User: How can a small helical protein grip a site where greasy aromatic and aliphatic side chains lie among lysines and acids? The target is a nitroreductase family protein from Sessilibacter corallicola.

Target sequence: MAKHTIEVINKLLTHGLLAPSSFNLQHWRFHVVENPEKVSHLFSECDWKTTSVQAPPESAIIISGDYSAWENAPEYAKHLDPDFQALSLKKATAVYGTNHRTQLDEAARSCGFFLTNIIFSALEDNIGVSVASPNNLAAIISELNLNEATVPLCCVYLYSDATAELSMPLNPSHLDTMLANDQW

Starting binder: MEWFRKLSKEEKRAAVRRASALFDKMIAQGLTYSDLTPEEKLLNQLIVAVEFRQGQIPKLMEEPQ

The two are predicted to dock like this:
């Protein structure tokens, strides 16, 4: 069974970077953890226990959301035609500028898209993956020296064996039960 | 957006500037979609596009083929 190299992890991250985000703000921040002691610490002491997998994870990706990312809207809009760039910047400022709820919600949403792309990329390549919510935010923030606008949201654990299980819904809802009624 | 794709590049830029002015008006007056004229509803498509369709904007700006 092959160990995951940094090249493999970079492929996953590259697929993650294809995720959509509000105003192309790309709110995700990520840190790769490959040191065995740090991976063990993260898995065992800083995070929720998440899986029945018997082998320890080989590496982890900590995914954090930057809820101040909207302040960098000019940088992320610079690829647009100037008139669209101006419109985009004006709308982003109106949507985010005085609305902390939106700043947080969009950061978390974008990170969910980023995470999902990584998961599917890993599954495509038969890489064992599990996801956990962080248990000890203060420890993660301190270890990564995160600024106050950046919040750890989830940890993606990578396993050397493709037989490692994901935590996934066993009984997904039927579509018919999920559809909204026909009220207008 | 088919109406926009058919415009010349100069007309596209003018339409985006009109959409920008519409956005200012909507903010200043507290307008919602139902308050908009049919022309303004078309311009609103450009206002909506900048949030989650930015990857498509370069293609929308291409001259019609």
């Amino acid at each position: 069974m092959a160990k995951h190299t940094i090249e493999v992890i970079n492929k996953l991250l590259t697929h993650g970077l294809l995720a959509p985000s509000s105003f192309n703000l790309q709110h995700w921040r990520f840190h790769v953890v490959e040191n065995p002691e740090k991976v063990s610490h993260l898995f065992s002491e800083c995070d929720w226990k998440t899986t029945s997998v018997q082998a320890p994870p080989e590496s982890a990706i900590i995914i954090s959301g930057d809820y101040s990312a909207w302040e960098n809207a000019p940088e992320y809009a610079k690829h647009l035609d100037p008139d669209f760039q101006a419109l985009s910047l004006k709308k982003a400022t109106a949507v985010y500028g005085t609305n902390h709820r939106t700043q947080l919600d969009e950061a978390a949403r974008s990170c969910g898209f980023f995470l999902t792309n990584i998961i599917f990329s890993a599954l495509e390549d038969n890489i064992g993956v599990s996801v956990a919510s962080p248990n000890n935010l203060a420890a993660i923030i301190s270890e990564l020296n995160l600024n106050e606008a950046t919040v750890p949201l989830c940890c993606v654990y990578l396993y050397s064996d493709a037989t490692a299980e994901l935590s996934m819904p066993l009984n997904p809802s039927h579509l018919d039960t999920m559809l909204a009624n026909d009220q207008w | 957006m088919e109406w926009f794709r058919k415009l010349s590049k100069e007309e596209k830029r003018a339409a985006v500037r009109r959409a920008s002015a519409l956005f200012d008006k909507m903010i200043a007056q507290g307008l919602t979609y139902s308050d908009l004229t049919p022309e303004e509803k078309l311009l609103n498509q450009l206002i909506v596009a900048v949030e989650f369709r930015q990857g498509q904007i370069p293609k929308l700006m291409e001259e019609p083929q």

Model: It has to cover the nonpolar surface without burying charges unpaired. Here the target offers Phe23, Leu80, Phe84 and Leu87, bordered by Asp81, Asp83, Lys90, Lys91 and Glu106. All structures and outcomes discussed are computed, and none rests on a binding measurement.

User: The starting binder is our first reference. What does p.Ala49Leu do in its third helix?

Model: This mutant ranks better and becomes the reference. Ala49 has no lasting contact with the target, whereas leucine reaches target Phe84, probably covering more of its ring. Nearby, binder Glu51 gains contact and a hydrogen bond with target Ser22, and binder Phe52 meets target Arg109.

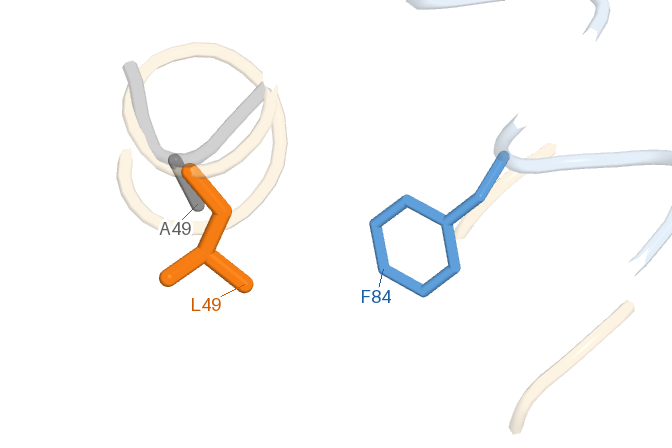
The p.Ala49Leu site with target Phe84, showing the old side chain in gray, the new one in orange and target residues in blue. In every panel, a dashed line is a polar contact in that particular model; a bond that most other predictions lack is treated as absent in the text.

User: What about p.Glu51Ala in the third helix with p.Ile57Leu in the fourth?

Model: The pair comes out far behind in the prediction, with no reliable binding mode. In the reference, Glu51 hydrogen-bonds to target Ser22, pairs backbones with target Phe23 and forms a salt bridge with target Lys91. Ile57 rests against target Leu80 and Phe84. Alanine cannot make the salt bridge and leucine branches differently, so either could be responsible.

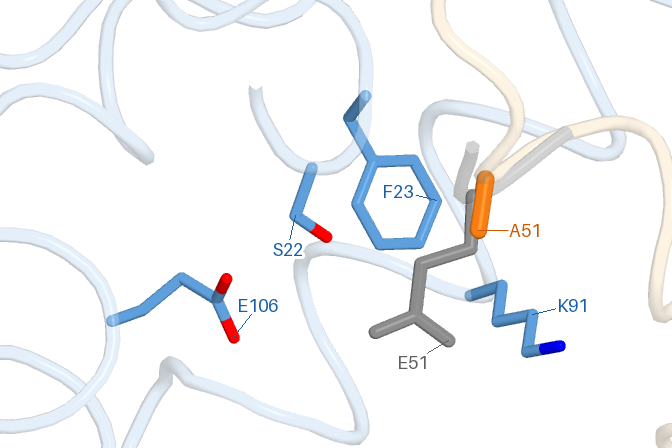
The p.Glu51Ala site with target Ser22, Phe23, Lys91 and Glu106.

User: And p.Ser20Ala in the second helix, together with p.Phe52Tyr in the loop after the third?

Model: Together they are computed to be favorable, and both carry forward with Leu49 as the new reference. Ala20 trades serine's hydrogen bond to target Lys90 for simple packing against it. Tyr52 keeps phenylalanine's contacts with target Ser21 and Ser22, leaves Arg109, reaches Pro20 and hydrogen-bonds to Glu106, a natural partner for its hydroxyl. Binder Val16 also gains target Leu87. The credit cannot be divided between the mutations.

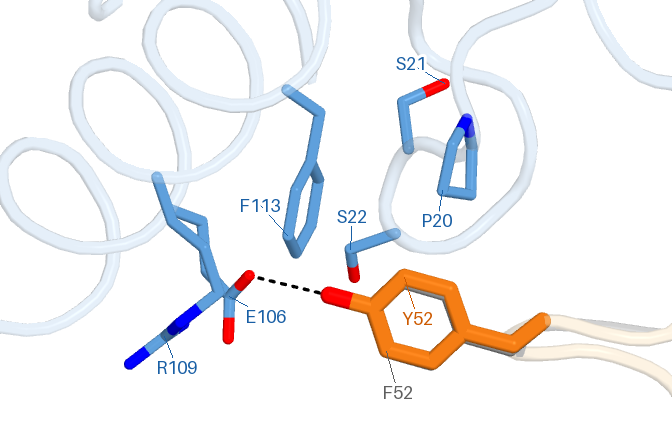
The p.Phe52Tyr site with target Pro20, Ser21, Ser22, Glu106, Arg109 and Phe113.

User: How does p.Leu46Glu fare in the third helix?

Model: It ranks far worse, and the binder's placement becomes uncertain. Leu46 lies against target Phe84. Glutamate likely suits that spot poorly because a carboxylate beside a nonpolar ring gives up water without gaining a partner.

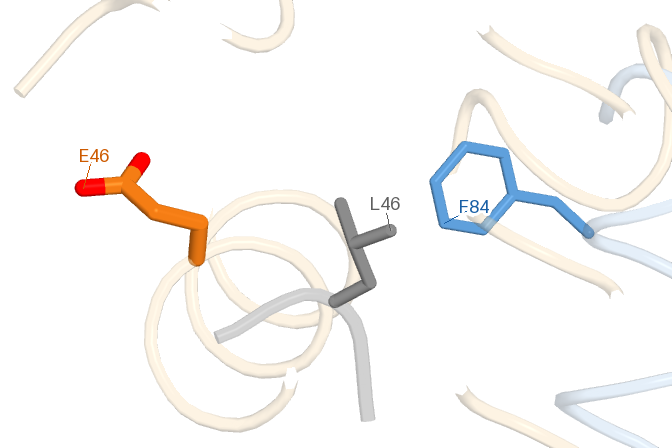
The p.Leu46Glu site with target Phe84.

User: Suppose p.Phe4Leu, in the first helix, is combined with p.Glu51Asp.

Model: The combination is computed to be strongly unfavorable and yields no dependable complex. Phe4 contacts target Phe84, and leucine offers a smaller, nonaromatic surface. Aspartate keeps the charge of Glu51 but is one carbon shorter, so it may fall short of target Ser22 and Lys91. Neither effect is isolated.

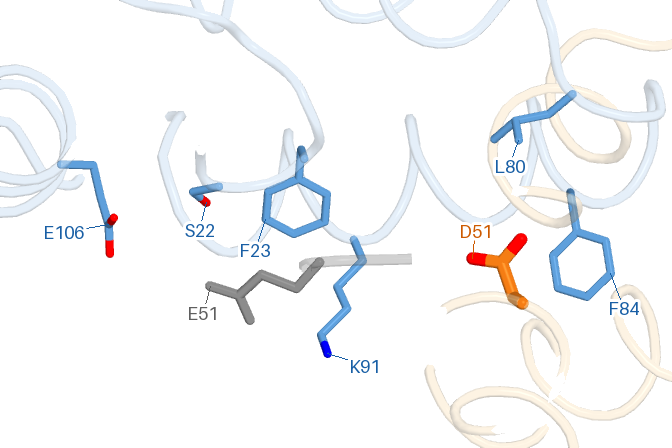
The p.Glu51Asp site with target Ser22, Phe23, Leu80, Phe84, Lys91 and Glu106.

User: What happens with p.Arg13Ser in the second helix?

Model: The ranking is essentially unchanged, so the reference keeps Arg13. Although that arginine forms a salt bridge with target Asp81 in the starting design, it only grazes Asp81 and Asp83 in the reference. Serine hydrogen-bonds to Asp83, while binder Val50 loses contact with target Phe84. The gain and loss may offset each other.

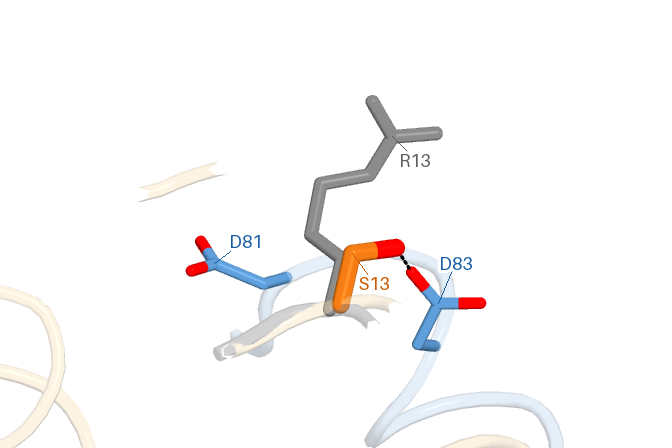
The p.Arg13Ser site with target Asp81 and Asp83.

User: And p.Arg13Phe at the same position?

Model: That mutant comes out behind in the prediction. Phenylalanine skims the same target aspartates as arginine, so the contacts do not explain the difference. Possibly this acidic edge prefers a polar neighbor, which both arginine and serine provide.

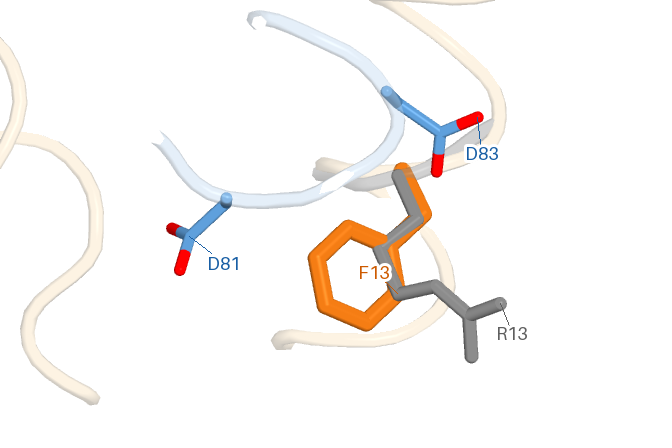
The p.Arg13Phe site with target Asp81 and Asp83.

User: What if p.Ala20Ser and p.Leu49Ala restore those starting residues, with Tyr52 left in place?

Model: The result ranks worse than the reference. Ser20 regains its hydrogen bond to target Lys90, and binder Gln54 picks up target Phe23, but Ala49 no longer holds target Phe84 and binder Val16 loses target Leu87. This fits the earlier benefit of Leu49, though it leaves the separate contribution of position 20 unsettled.

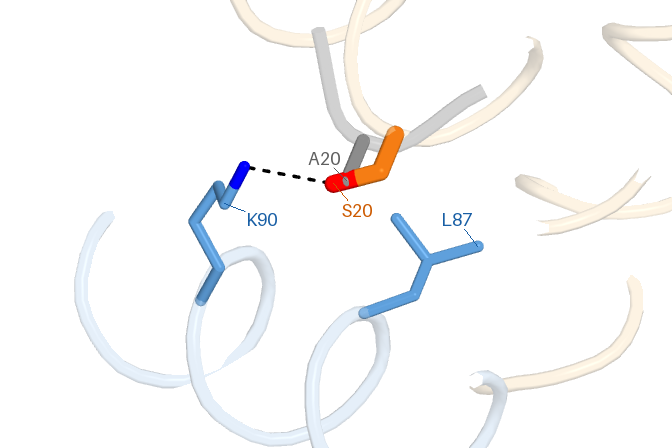
The p.Ala20Ser site with target Leu87 and Lys90.

User: How about p.Gln54Val in the fourth helix?

Model: Valine is computed to be unfavorable. It preserves glutamine's contact with target Leu80 but cannot hydrogen-bond to target Ser88. Binder Glu51 also loses its packing against target Ser22, and Tyr52 its contact with target Pro20. Glutamine's long, polar side chain may therefore help seat this whole stretch.

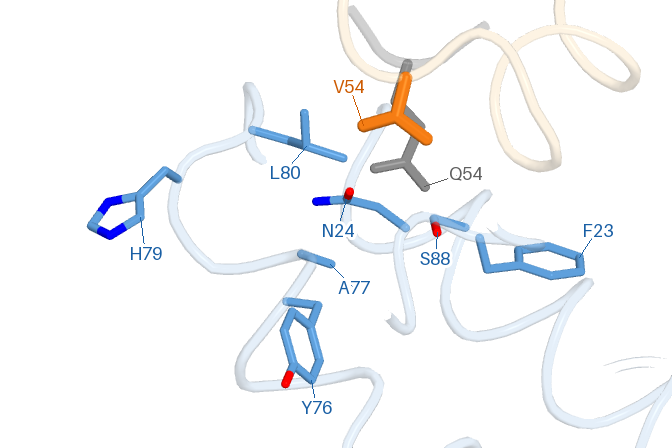
The p.Gln54Val site with target Phe23, Asn24, Tyr76, Leu80 and Ser88 among the residues drawn.

User: What comes of p.Val48Ala in the third helix plus p.Gln54Ser?

Model: This mutant falls far behind in the prediction, without a trustworthy placement. Val48 only brushes target Lys91, though shrinking it could affect the binder's own packing. Serine is polar but may be too short to reach target Leu80 and Ser88 as Gln54 does. Either change, or both, could account for the drop.

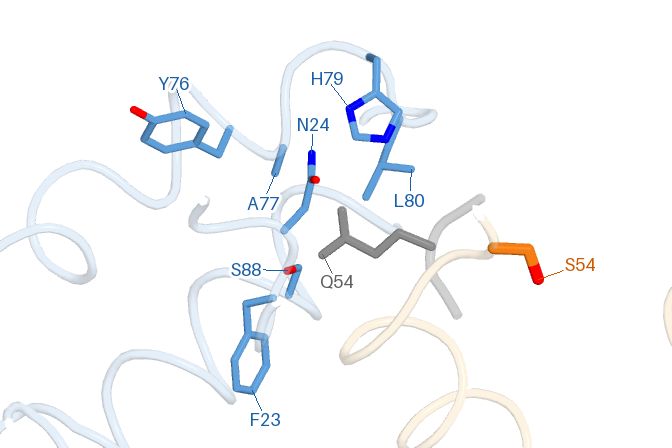
The p.Gln54Ser site with target Phe23, Asn24, Tyr76, Leu80 and Ser88 among the residues drawn.

User: Back at position 46, what does p.Leu46Phe do?

Model: It ranks much worse, leaving no convincing bound arrangement. Phenylalanine is nonpolar like leucine, but its rigid ring may not fit the space beside target Phe84. Taken with the glutamate result, this suggests that the position needs both nonpolar character and a suitable shape.

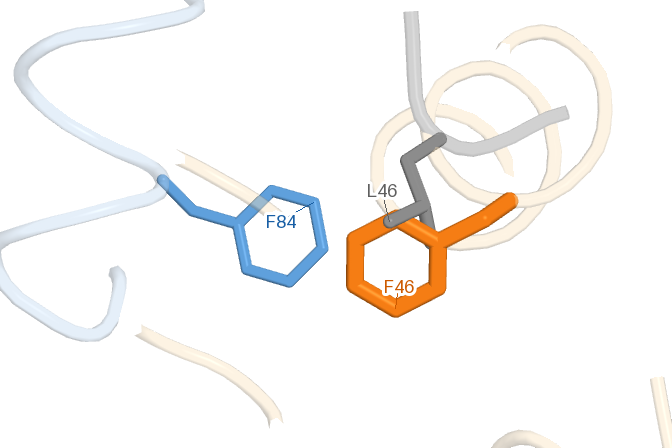
The p.Leu46Phe site with target Phe84.

User: And p.Leu49Ile with p.Ile57Val?

Model: These are computed to be highly unfavorable, and the model cannot place the binder with confidence. Both original residues touch target Phe84, and Ile57 also touches target Leu80. Isoleucine moves the branch at 49 toward the backbone, while valine removes a carbon at 57. The patch may be sensitive to small shape changes, but the individual effects are unknown.

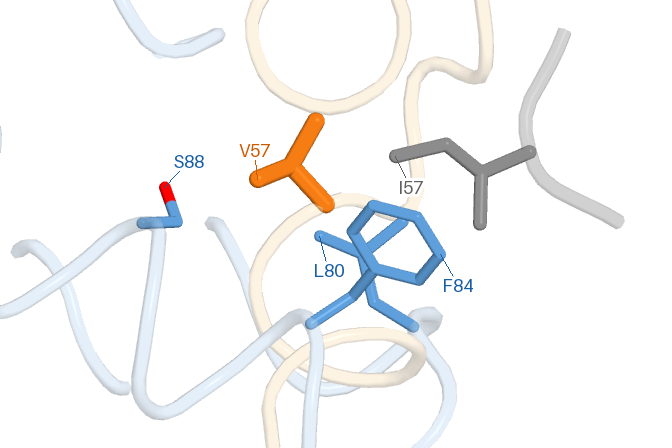
The p.Ile57Val site with target Leu80, Phe84 and Ser88.

User: What is the effect of p.Asp24Gln in the second helix?

Model: The mutant comes out far behind, with no well-defined complex predicted. Asp24 sits against target Lys90 and forms a salt bridge with it. Glutamine is longer and neutral, so the lost charge pairing is a likely cause.

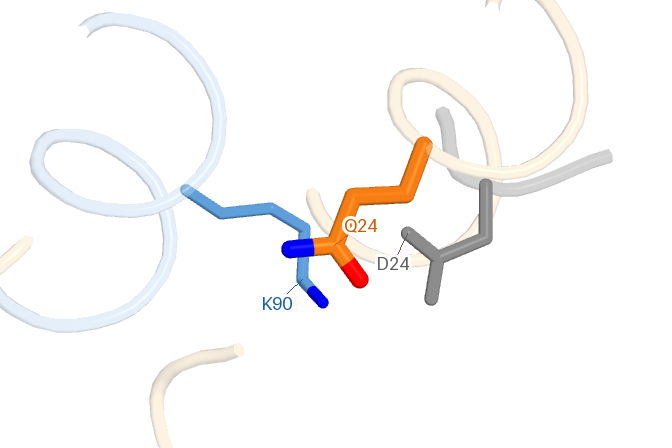
The p.Asp24Gln site with target Lys90.

User: How does p.Phe4Leu fare alongside p.Val16Asn in the second helix?

Model: That pairing ranks far worse, and its position on the target is unresolved. Val16 nestles against target Asp83, Phe84 and Leu87, a largely nonpolar setting that probably disfavors asparagine's amide. Leucine at 4 would also remove an aromatic neighbor of target Phe84. Since p.Phe4Leu never appears alone, its share remains unclear.

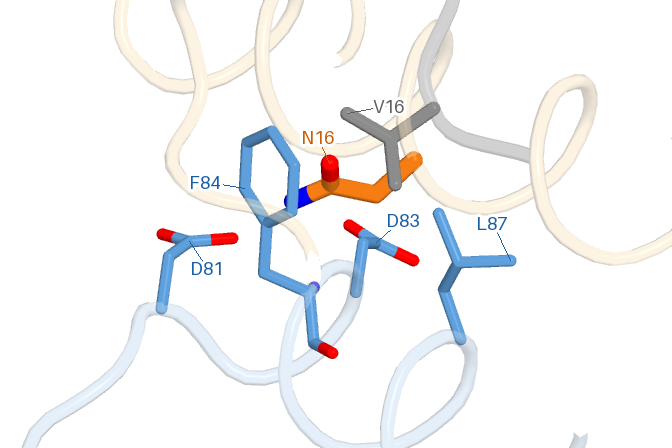
The p.Val16Asn site with target Asp81, Asp83, Phe84 and Leu87.

User: What about p.Arg17Tyr in the second helix with p.Leu49Trp?

Model: The prediction puts this mutant far behind, with no credible binding geometry. Tyrosine cannot reproduce the salt bridge from Arg17 to target Asp83, and tryptophan may be too bulky where Leu49 meets target Phe84. The result does not separate these explanations.

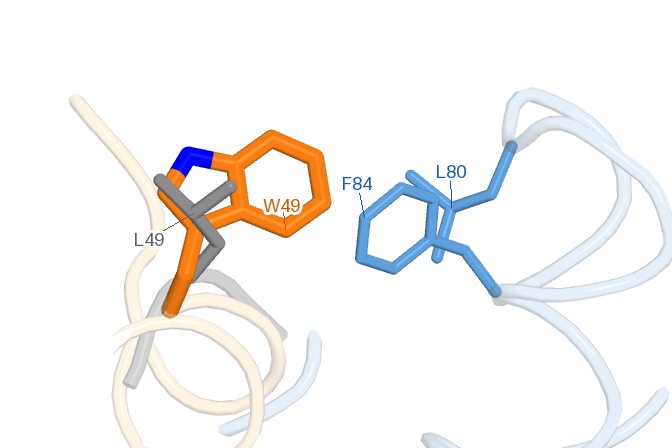
The p.Leu49Trp site with target Leu80 and Phe84.

User: Which design is best overall?

Model: The reference carrying p.Ser20Ala, p.Ala49Leu and p.Phe52Tyr ranks far better than the start, and its interface is predicted with confidence.

Final binder: MEWFRKLSKEEKRAAVRRAAALFDKMIAQGLTYSDLTPEEKLLNQLIVLVEYRQGQIPKLMEEPQ

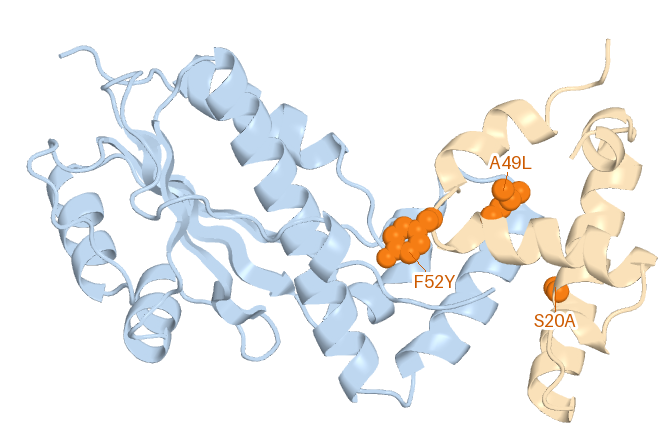
The whole final complex, with the target in pale blue, the binder in pale orange and side chains that differ from the start as orange spheres.

User: So what does this target want from a binder?

Model: The predictions favor a closely fitted nonpolar cluster around target Phe84, made from binder Phe4, Val16, Leu46, Leu49, Val50, Ile57 and Met61. The clearest evidence is for leucine at 46, and for leucine over alanine at 49.

Around that cluster, they favor an acid at binder position 24 for target Lys90 and a long polar side chain at 54 for target Ser88. The best design also pairs Arg17 with target Asp83, Glu51 with target Ser22 and Lys91, and Tyr52 with target Glu106, while its Ala20 and Phe23 lie against target Lys90. Those choices are less certain, being changed only in combinations or not at all.

Position 13 accepts arginine or serine, but phenylalanine is disfavored. The predictions also argue against charge or an aromatic ring at 46, glutamine at 24 and valine at 54, and they suggest caution even with conservative swaps around target Phe84.